# Side-chain substitutions in a minibinder against NudI

The target is the nucleoside triphosphatase NudI from an unclassified Candidatus Cardinium, possibly one domain of it.

Target sequence: MALIFLEGCLMSFSDGLIEDFKPIYQIAVCYIVNKDGKVLLLKRDDSNLCGGKWCAPGGKLEKDETPIQTVIRETFEETAIQLNQAQLVFEQTVYMRLLQQETKQDAIDYILHLFKTIAFKDQPTITLNKEHTDYVWVNLQECNKLKVIPGGKELLQLCVSSTDTANLGKYLPLR

Starting minibinder: SIMKEFLKAAREFVAKENNPDTPPTKEDAEKLNKLQRKLSKELRKKGYSVIIMVAGNLLMIIDEKQ

Structure prediction before any mutation:
């Protein structure tokens, strides 16, 4: 069984890479870049999935929402920063499979749309909602010292490196 | 298959990262990297250009042609 998403939507994994990729939701996230080239991370409330870990602003796409609309809505809800489309740079679509240890069949598939902003001229004011308890501005080295959600370091590396990954069959190094 | 071997090694690596008493070794990382390179080579022969990453219990796949 294969997902033929690349012919219309998803990349094909029929040859054994990811068999039966069936995304149940889509997420869009955005690294907000300040004048110093640092990105905004938010600390998730303890009651949430991955509570106490750091992540970029973002969330699940609602019905009929585009990834850009999701980034703008979620960023305002979570930080009170009002983004507009002209500030957004699309970086990458990432196909995700969360591996579960309890059963082999409980993997959760989703699609992540990765954005960043053009750099803000002034440090934006942050007002958090109750979903997050703290915020920080970091570069990649500083991010490496934080407890981030799974994939958070790798996503930031994708935004920072800006190299042409479309021509490379390489992987990011483990550690 | 290479994919089954890769997924098994990835799950074992994740299990070690989640256990502070048994952190993954350099040998564990080298095994996973070798399997990833072999898998990438086979996929490239079939016309796929992808980056595969493992981050804790998360498998991340990027299509470089998109």
């Amino acid at each position: 069984m294969a997902l033929i998403f690349l012919e219309g939507c998803l990349m094909s994994f029929s040859d054994g890479l990811i068999e039966d990729f069936k995304p149940i939701y889509q997420i869009a996230v955005c690294y907000i870049v300040n004048k110093d080239g640092k990105v905004l991370l938010l600390k998730r409330d303890d009651s949430n999935l991955c509570g106490g870990k750091w992540c970029a602003p973002g969330g699940k796409l609602e019905k009929d929402e585009t990834p850009i609309q999701t980034v703008i809505r979620e960023t305002f809800e979570e930080t009170a920063i009002q983004l507009n489309q002209a500030q957004l740079v699309f970086e990458q679509t990432v196909y995700m499979r969360l591996l579960q240890q309890e059963t082999k069949q409980d993997a959760i598939d989703y699609i992540l749309h990765l954005f960043k902003t053009i750099a803000f001229k002034d440090q934006p004011t942050i007002t958090l909602n109750k979903e997050h308890t703290d915020y920080v501005w970091v570069n990649l080295q500083e991010c490496n010292k934080l407890k981030v959600i799974p994939g958070g370091k790798e996503l930031l590396q994708l935004c920072v490196s800006s190299t042409d990954t479309a021509n490379l069959g390489k992987y990011l190094p483990l550690r | 298959s290479i994919m089954k071997e890769f997924l098994k090694a990835a799950r074992e690596f994740v299990a070690k990262e989640n256990n502070p008493d048994t952190p993954p070794t350099k040998e564990d990382a080298e095994k996973l990297n070798k399997l990833q390179r072999k898998l990438s080579k086979e996929l490239r022969k079939k016309g796929y250009s992808v980056i595969i990453m493992v981050a804790g219990n998360l498998l991340m796949i990027i299509d470089e042609k998109q």

Every structure and every effect on binding described here comes from computation, not from experiment.

## Step 1: M3I and I51S

With M3I and I51S, computed binding is essentially unchanged, and the starting design remains the current lead. In the binder's first helix, Met3 packs against target Leu17, whereas isoleucine finds no steady partner. Ser51, in the first strand, only grazes target Leu168 as the pose shifts. The methionine contact therefore seems dispensable.

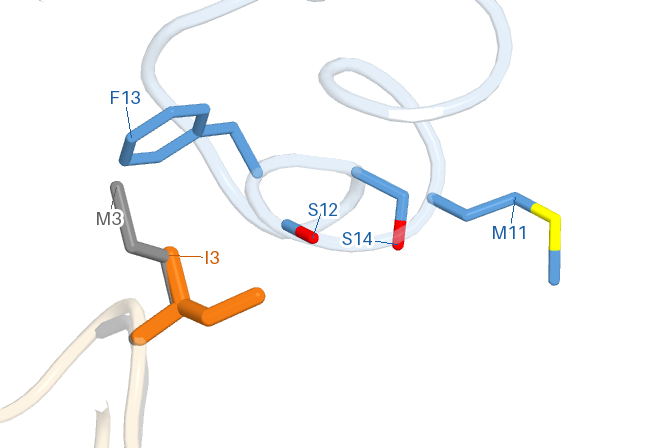
M3I near target Met11, Ser12 and Phe13, with the old binder laid onto the new pose (old side chain gray, new orange, target blue). Throughout, dashed lines are the polar contacts of just the one model drawn; a bond that most other predictions lack is treated as absent in the text.

## Step 2: M3L, M60K, E64I and Q66V

Together, M3L, M60K, E64I and Q66V give a predicted loss and are discarded. The variant cannot be placed with confidence. Binder Met60, in the second strand, had rested on target Val94, Met96, Glu154 and Leu155. A charge on this mostly nonpolar surface is a plausible cause, although the other substitutions may contribute.

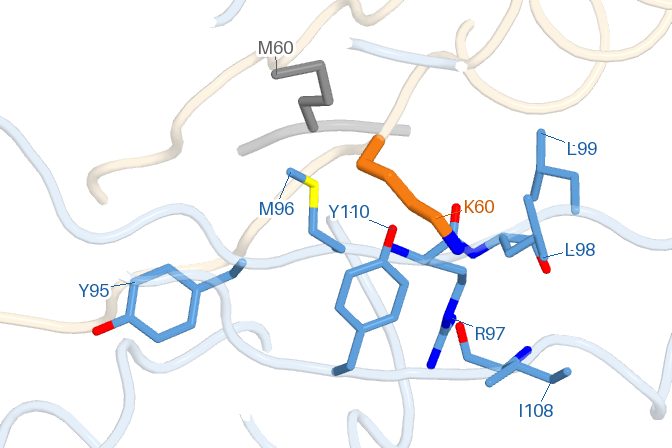
M60K laid onto the earlier pose, near target Tyr95, Met96 and Arg97.

## Step 3: K46N and D63R

K46N with D63R leaves the modelled interface about as good as before, so the current lead stands. Binder position 46, in the second helix, gives up a marginal contact with target Asp15. In a shifted pose, Arg63 at the end of the second strand makes a backbone hydrogen bond to target Gln92, while binder Asn57 loses one to the backbone of target Leu99. These changes may offset each other.

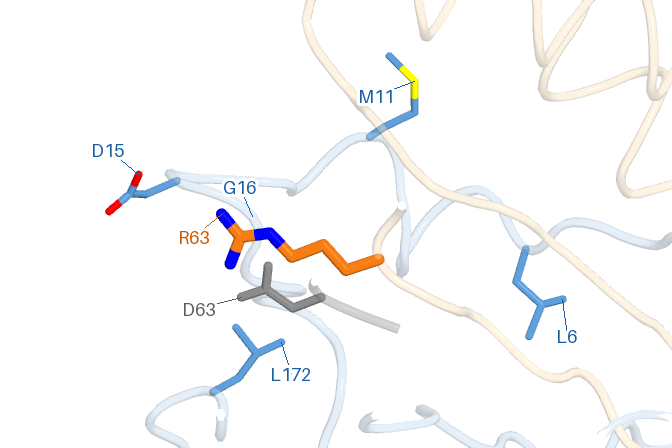
D63R with target Leu6, Met11 and Asp15.

## Step 4: A55M

A55M makes the design less likely to bind, by the model, and is dropped. Binder Ala55, in the first strand, sits against Glu154 on a target helix. With methionine there, no reliable pose emerges, suggesting too little room for a long side chain.

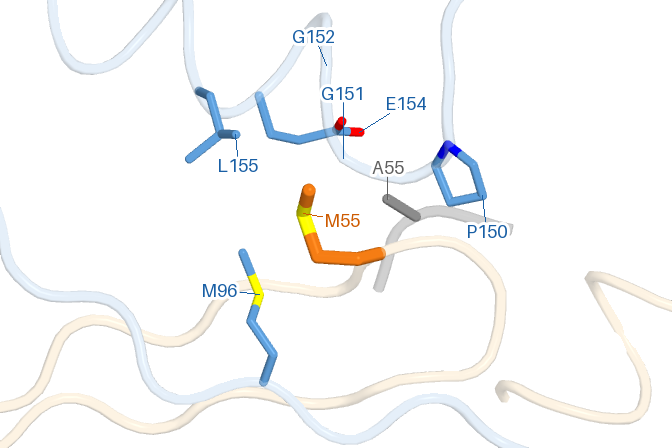
A55M laid onto the earlier pose, near target Pro150, Gly151 and Glu154.

## Step 5: R11L and L58E

Computed binding goes down with R11L and L58E, and neither is kept. Binder Arg11 only brushes target Leu99 and Lys104, but Leu58, in the second strand, nestles among target Met96, Leu98, Tyr110 and Pro150. The variant's placement is uncertain, and the cost of burying a carboxylate in that hydrophobic pocket is the likelier explanation.

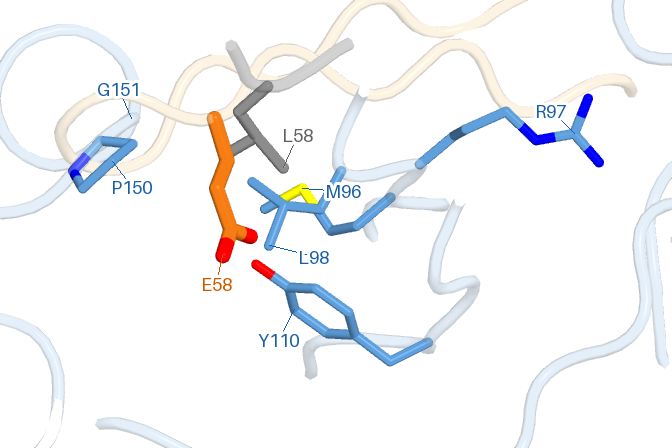
L58E laid onto the earlier pose, near target Met96, Leu98, Tyr110 and Pro150.

## Step 6: M3Q and N57D

M3Q and N57D bring a predicted gain, and the variant becomes the current lead. The pose shifts, and where Met3 only packed on target Leu17, Gln3 hydrogen-bonds to the backbone of target Leu17, Ile18 and Glu19. An amide, able both to donate and to accept, suits such exposed backbone. In the loop between the binder's strands, Asp57 still contacts target Leu98 and pairs with the Leu99 backbone, but loses asparagine's additional hydrogen bond. The contacts point to Gln3, though its effect is not isolated.

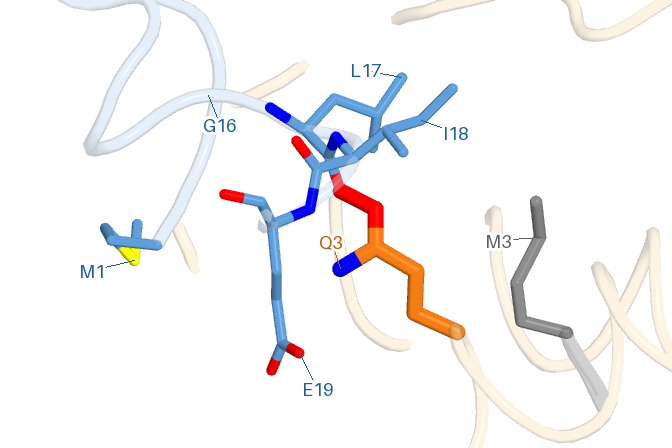
M3Q with target Leu17, Ile18 and Glu19.

## Step 7: F13L, E17N, Y48F and L59M

The combination of F13L, E17N, Y48F and L59M causes a large predicted loss and is rejected. In the current lead, binder Phe13 and Glu17 scarcely reach target Arg175, and Tyr48 lies on target Leu3. Binder Leu59 pairs its backbone with target Arg97 and packs on Arg97 and Leu99. Methionine might disturb that fit, but without a dependable pose the cause is unresolved.

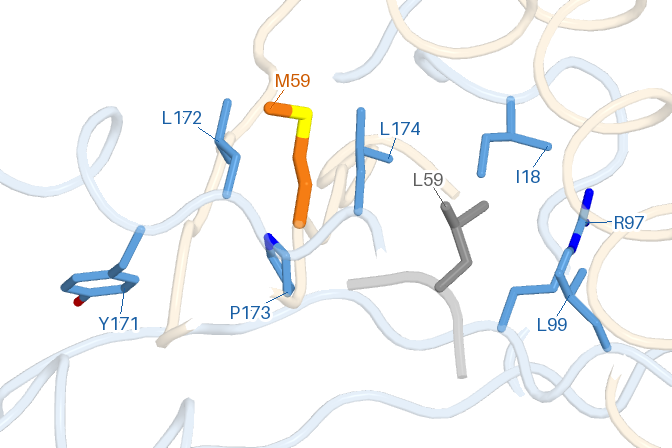
L59M laid onto the earlier pose, near target Ile18, Arg97 and Leu99.

## Step 8: Q36R and A55L

The modelled interface deteriorates with Q36R and A55L, leaving the current lead in place. Binder position 36, in the second helix, trades a faint contact with target Leu174 for packing on Leu6. Leu55 retains target Glu154 and adds Leu3, but the pose moves and binder Met60 parts from Glu154, although Asp63 gains a backbone bond to target Gln92. Like methionine, leucine may reach too far at position 55.

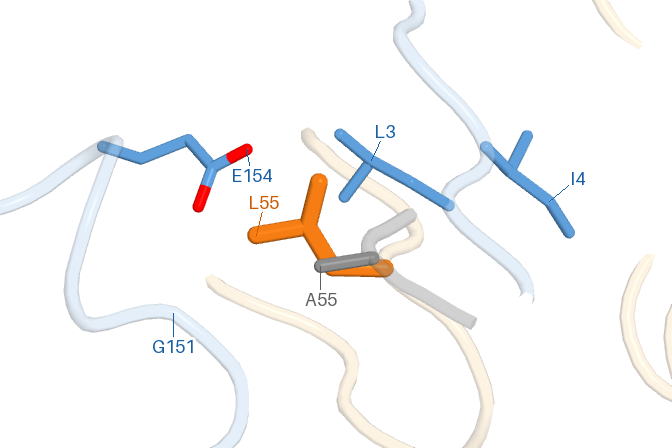
A55L near target Leu3, Gly151 and Glu154, with the old binder laid onto the new pose.

## Step 9: V54E and L58F

V54E and L58F are expected to reduce affinity sharply and are not retained. No trustworthy pose is found. Binder Val54, in the first strand, had only skimmed target Pro173, while Leu58 filled the pocket by target Met96 and Tyr110. A rigid ring may fit that pocket poorly, or the new charge at position 54 may be unwelcome.

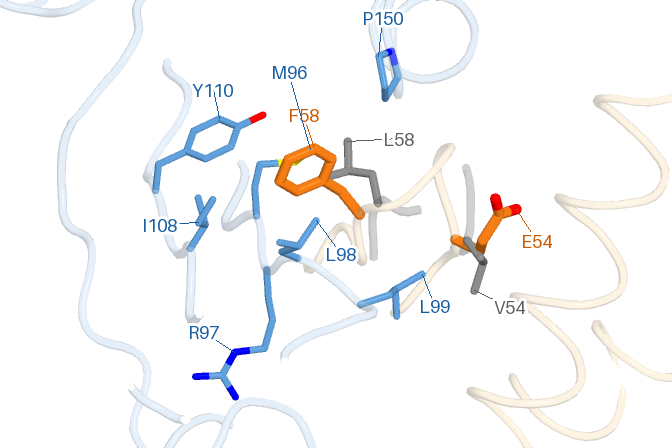
L58F and V54E with target Met96, Leu98, Tyr110 and Pro150.

## Step 10: D63P

With D63P alone, computed binding goes up, giving a new lead. Asp63 hardly met target Gln92; proline makes a backbone hydrogen bond to it and packs on target Tyr95. Binder Lys65 gains a salt bridge with target Glu91, while Gln3 loses its bond to target Ile18 and Ala55 its contact with target Glu154. The Gln92 bond appeared in steps 3 and 8 without a net benefit, so proline's nonpolar, rigid ring probably matters more.

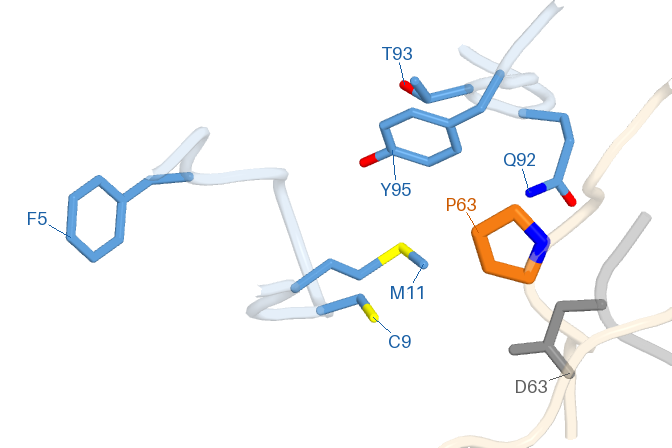
D63P with target Gln92, Thr93 and Tyr95.

## Step 11: M53N and D57M

A predicted loss follows M53N and D57M, and both are set aside. Asn53 adds a hydrogen bond to target Glu154, on which methionine only packed, and Met57 adds packing on target Leu99. However, the pose shifts: binder Leu58 leaves target Tyr110, and Pro63 and Lys65 lose hydrogen bonds to target Gln92 and Glu91. The new contacts apparently fail to compensate for a loosened second strand.

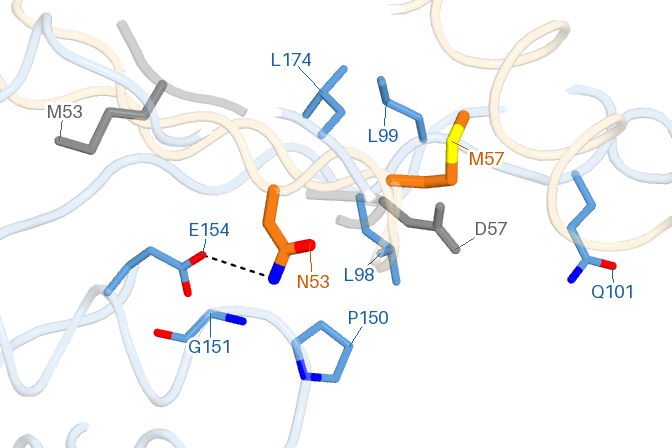
D57M and M53N with target Leu98, Leu99 and Glu154.

## Step 12: L7F and L43F

The modelled interface improves with L7F and L43F, and both are carried forward. In the first helix, Leu7 barely reached target Arg97, but phenylalanine spans Arg97, Leu99 and Ala107. Phe43, in the second helix, lies on target Leu17 as leucine did. Binder Arg11 gains a hydrogen bond to the backbone of target Thr103, while the Pro63 and Lys65 hydrogen bonds lapse. Broader nonpolar coverage may explain the result, though the two rings are not tested separately.

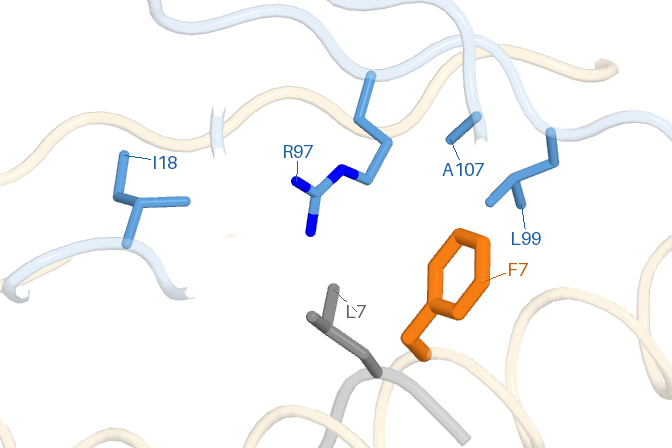
L7F with target Ile18, Arg97, Leu99 and Ala107.

## Step 13: Q3E and D57K

Q3E and D57K leave the design far less likely to bind, by the model, so the current lead is retained. Glu3 cannot donate glutamine's hydrogen bonds to the backbone of target Leu17 and Glu19, and it brings a like charge close to Glu19. Lys57 preserves the backbone pairing with target Leu99. As the pose shifts, binder Arg11, Ala15 and Leu32 also lose packing. Repulsion at position 3 is the most evident explanation, without clearing the lysine.

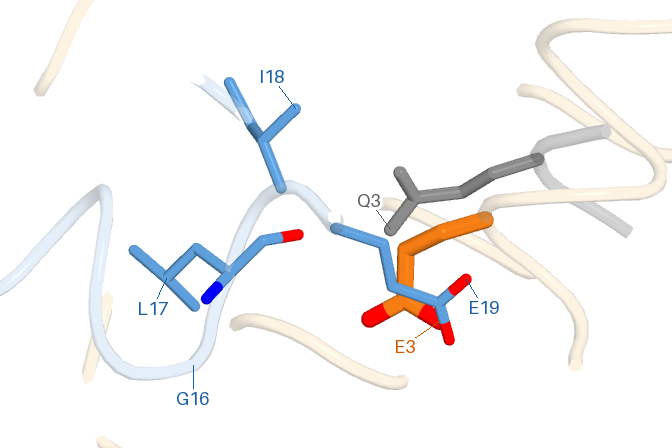
Q3E with target Leu17, Ile18 and Glu19.

## Step 14: A55V and G56E

A55V and G56E are expected to enhance affinity, and they join the current lead. Val55 packs on target Glu154 as alanine did, and Glu56 reaches target Pro150, where glycine had no steady contact. Binder Phe43 and Tyr48 gain contact with target Phe13, while Arg11 exchanges target Gln100 and Thr103 for Leu99. Compact valine may fit where methionine and leucine seemingly do not, but the credit cannot be divided between the substitutions.

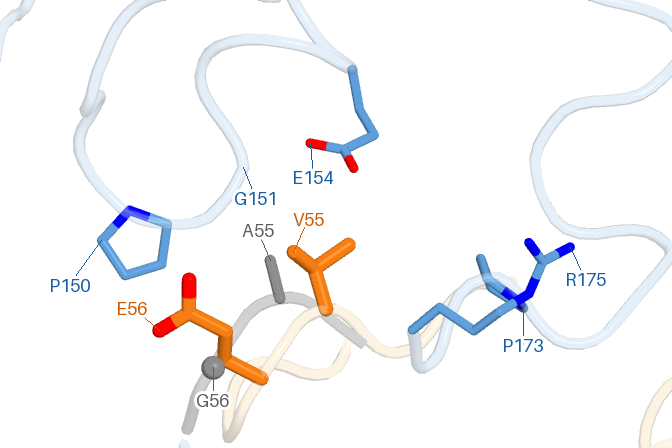
A55V and G56E with target Pro150, Gly151 and Glu154.

## Step 15: K31E, Q36R, Y48H and V54L

The model finds binding more likely with K31E, Q36R, Y48H and V54L, and all are kept. Binder Arg36 hydrogen-bonds to the backbone of target Leu174 and Arg175, replacing glutamine's bond to Gly169. His48, in a binder loop, keeps tyrosine's contacts with target Phe13 and Leu17 and adds Met11. Leu54 largely gives up valine's packing on target Leu99 and Leu174, and position 31 has no steady partner before or after. Arg36 and His48 are plausible contributors, although Q36R also featured in the loss at step 8 and may depend on context.

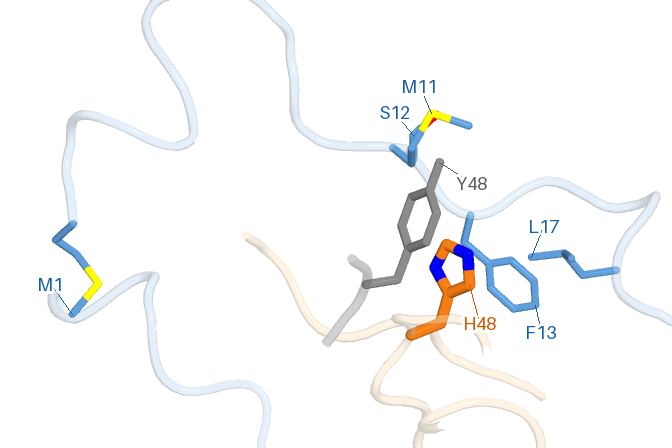
Y48H with target Met11, Phe13 and Leu17.

## The resulting design

The design from step 15 is the best overall, with a confidently modelled interface and a large predicted gain over the start. It carries M3Q, L7F, K31E, Q36R, L43F, Y48H, V54L, A55V, G56E, N57D and D63P.

Final sequence: SIQKEFFKAAREFVAKENNPDTPPTKEDAEELNKLRRKLSKEFRKKGHSVIIMLVEDLLMIIPEKQ

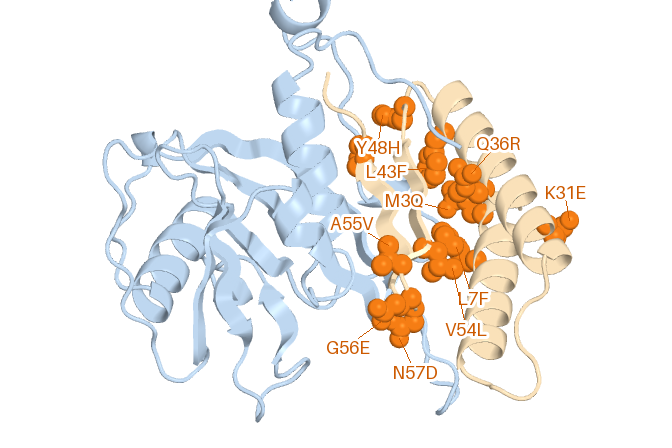
The final complex, with the target pale blue, the binder pale orange and side chains that differ from the start as orange spheres.

## What the target wants from a binder

The predictions favor a strand that pairs binder positions 57, 59 and 61 with the backbone of target Leu99, Arg97 and Tyr95. Its side chains should be nonpolar: Leu58 in the Met96, Leu98, Tyr110 and Pro150 pocket, Met60 and Ile62 over target Val94, Ile61 on target Ile18, and Pro63 against target Tyr95.

Around this core, the favored designs offer a neutral amide at position 3 to the target backbone near Glu19, an aromatic ring at 7 to target Arg97, and rings at 43 and 48 to target Phe13 and Leu17. They place a compact residue at 55 beside target Glu154, and arginine at 36 by the end of the target chain.

The modelled losses argue against long side chains at 55, an acid at 3 or 54, charges at 58 or 60, and an aromatic ring at 58. Apart from D63P and A55M, these preferences are inferred from substitutions made in combination.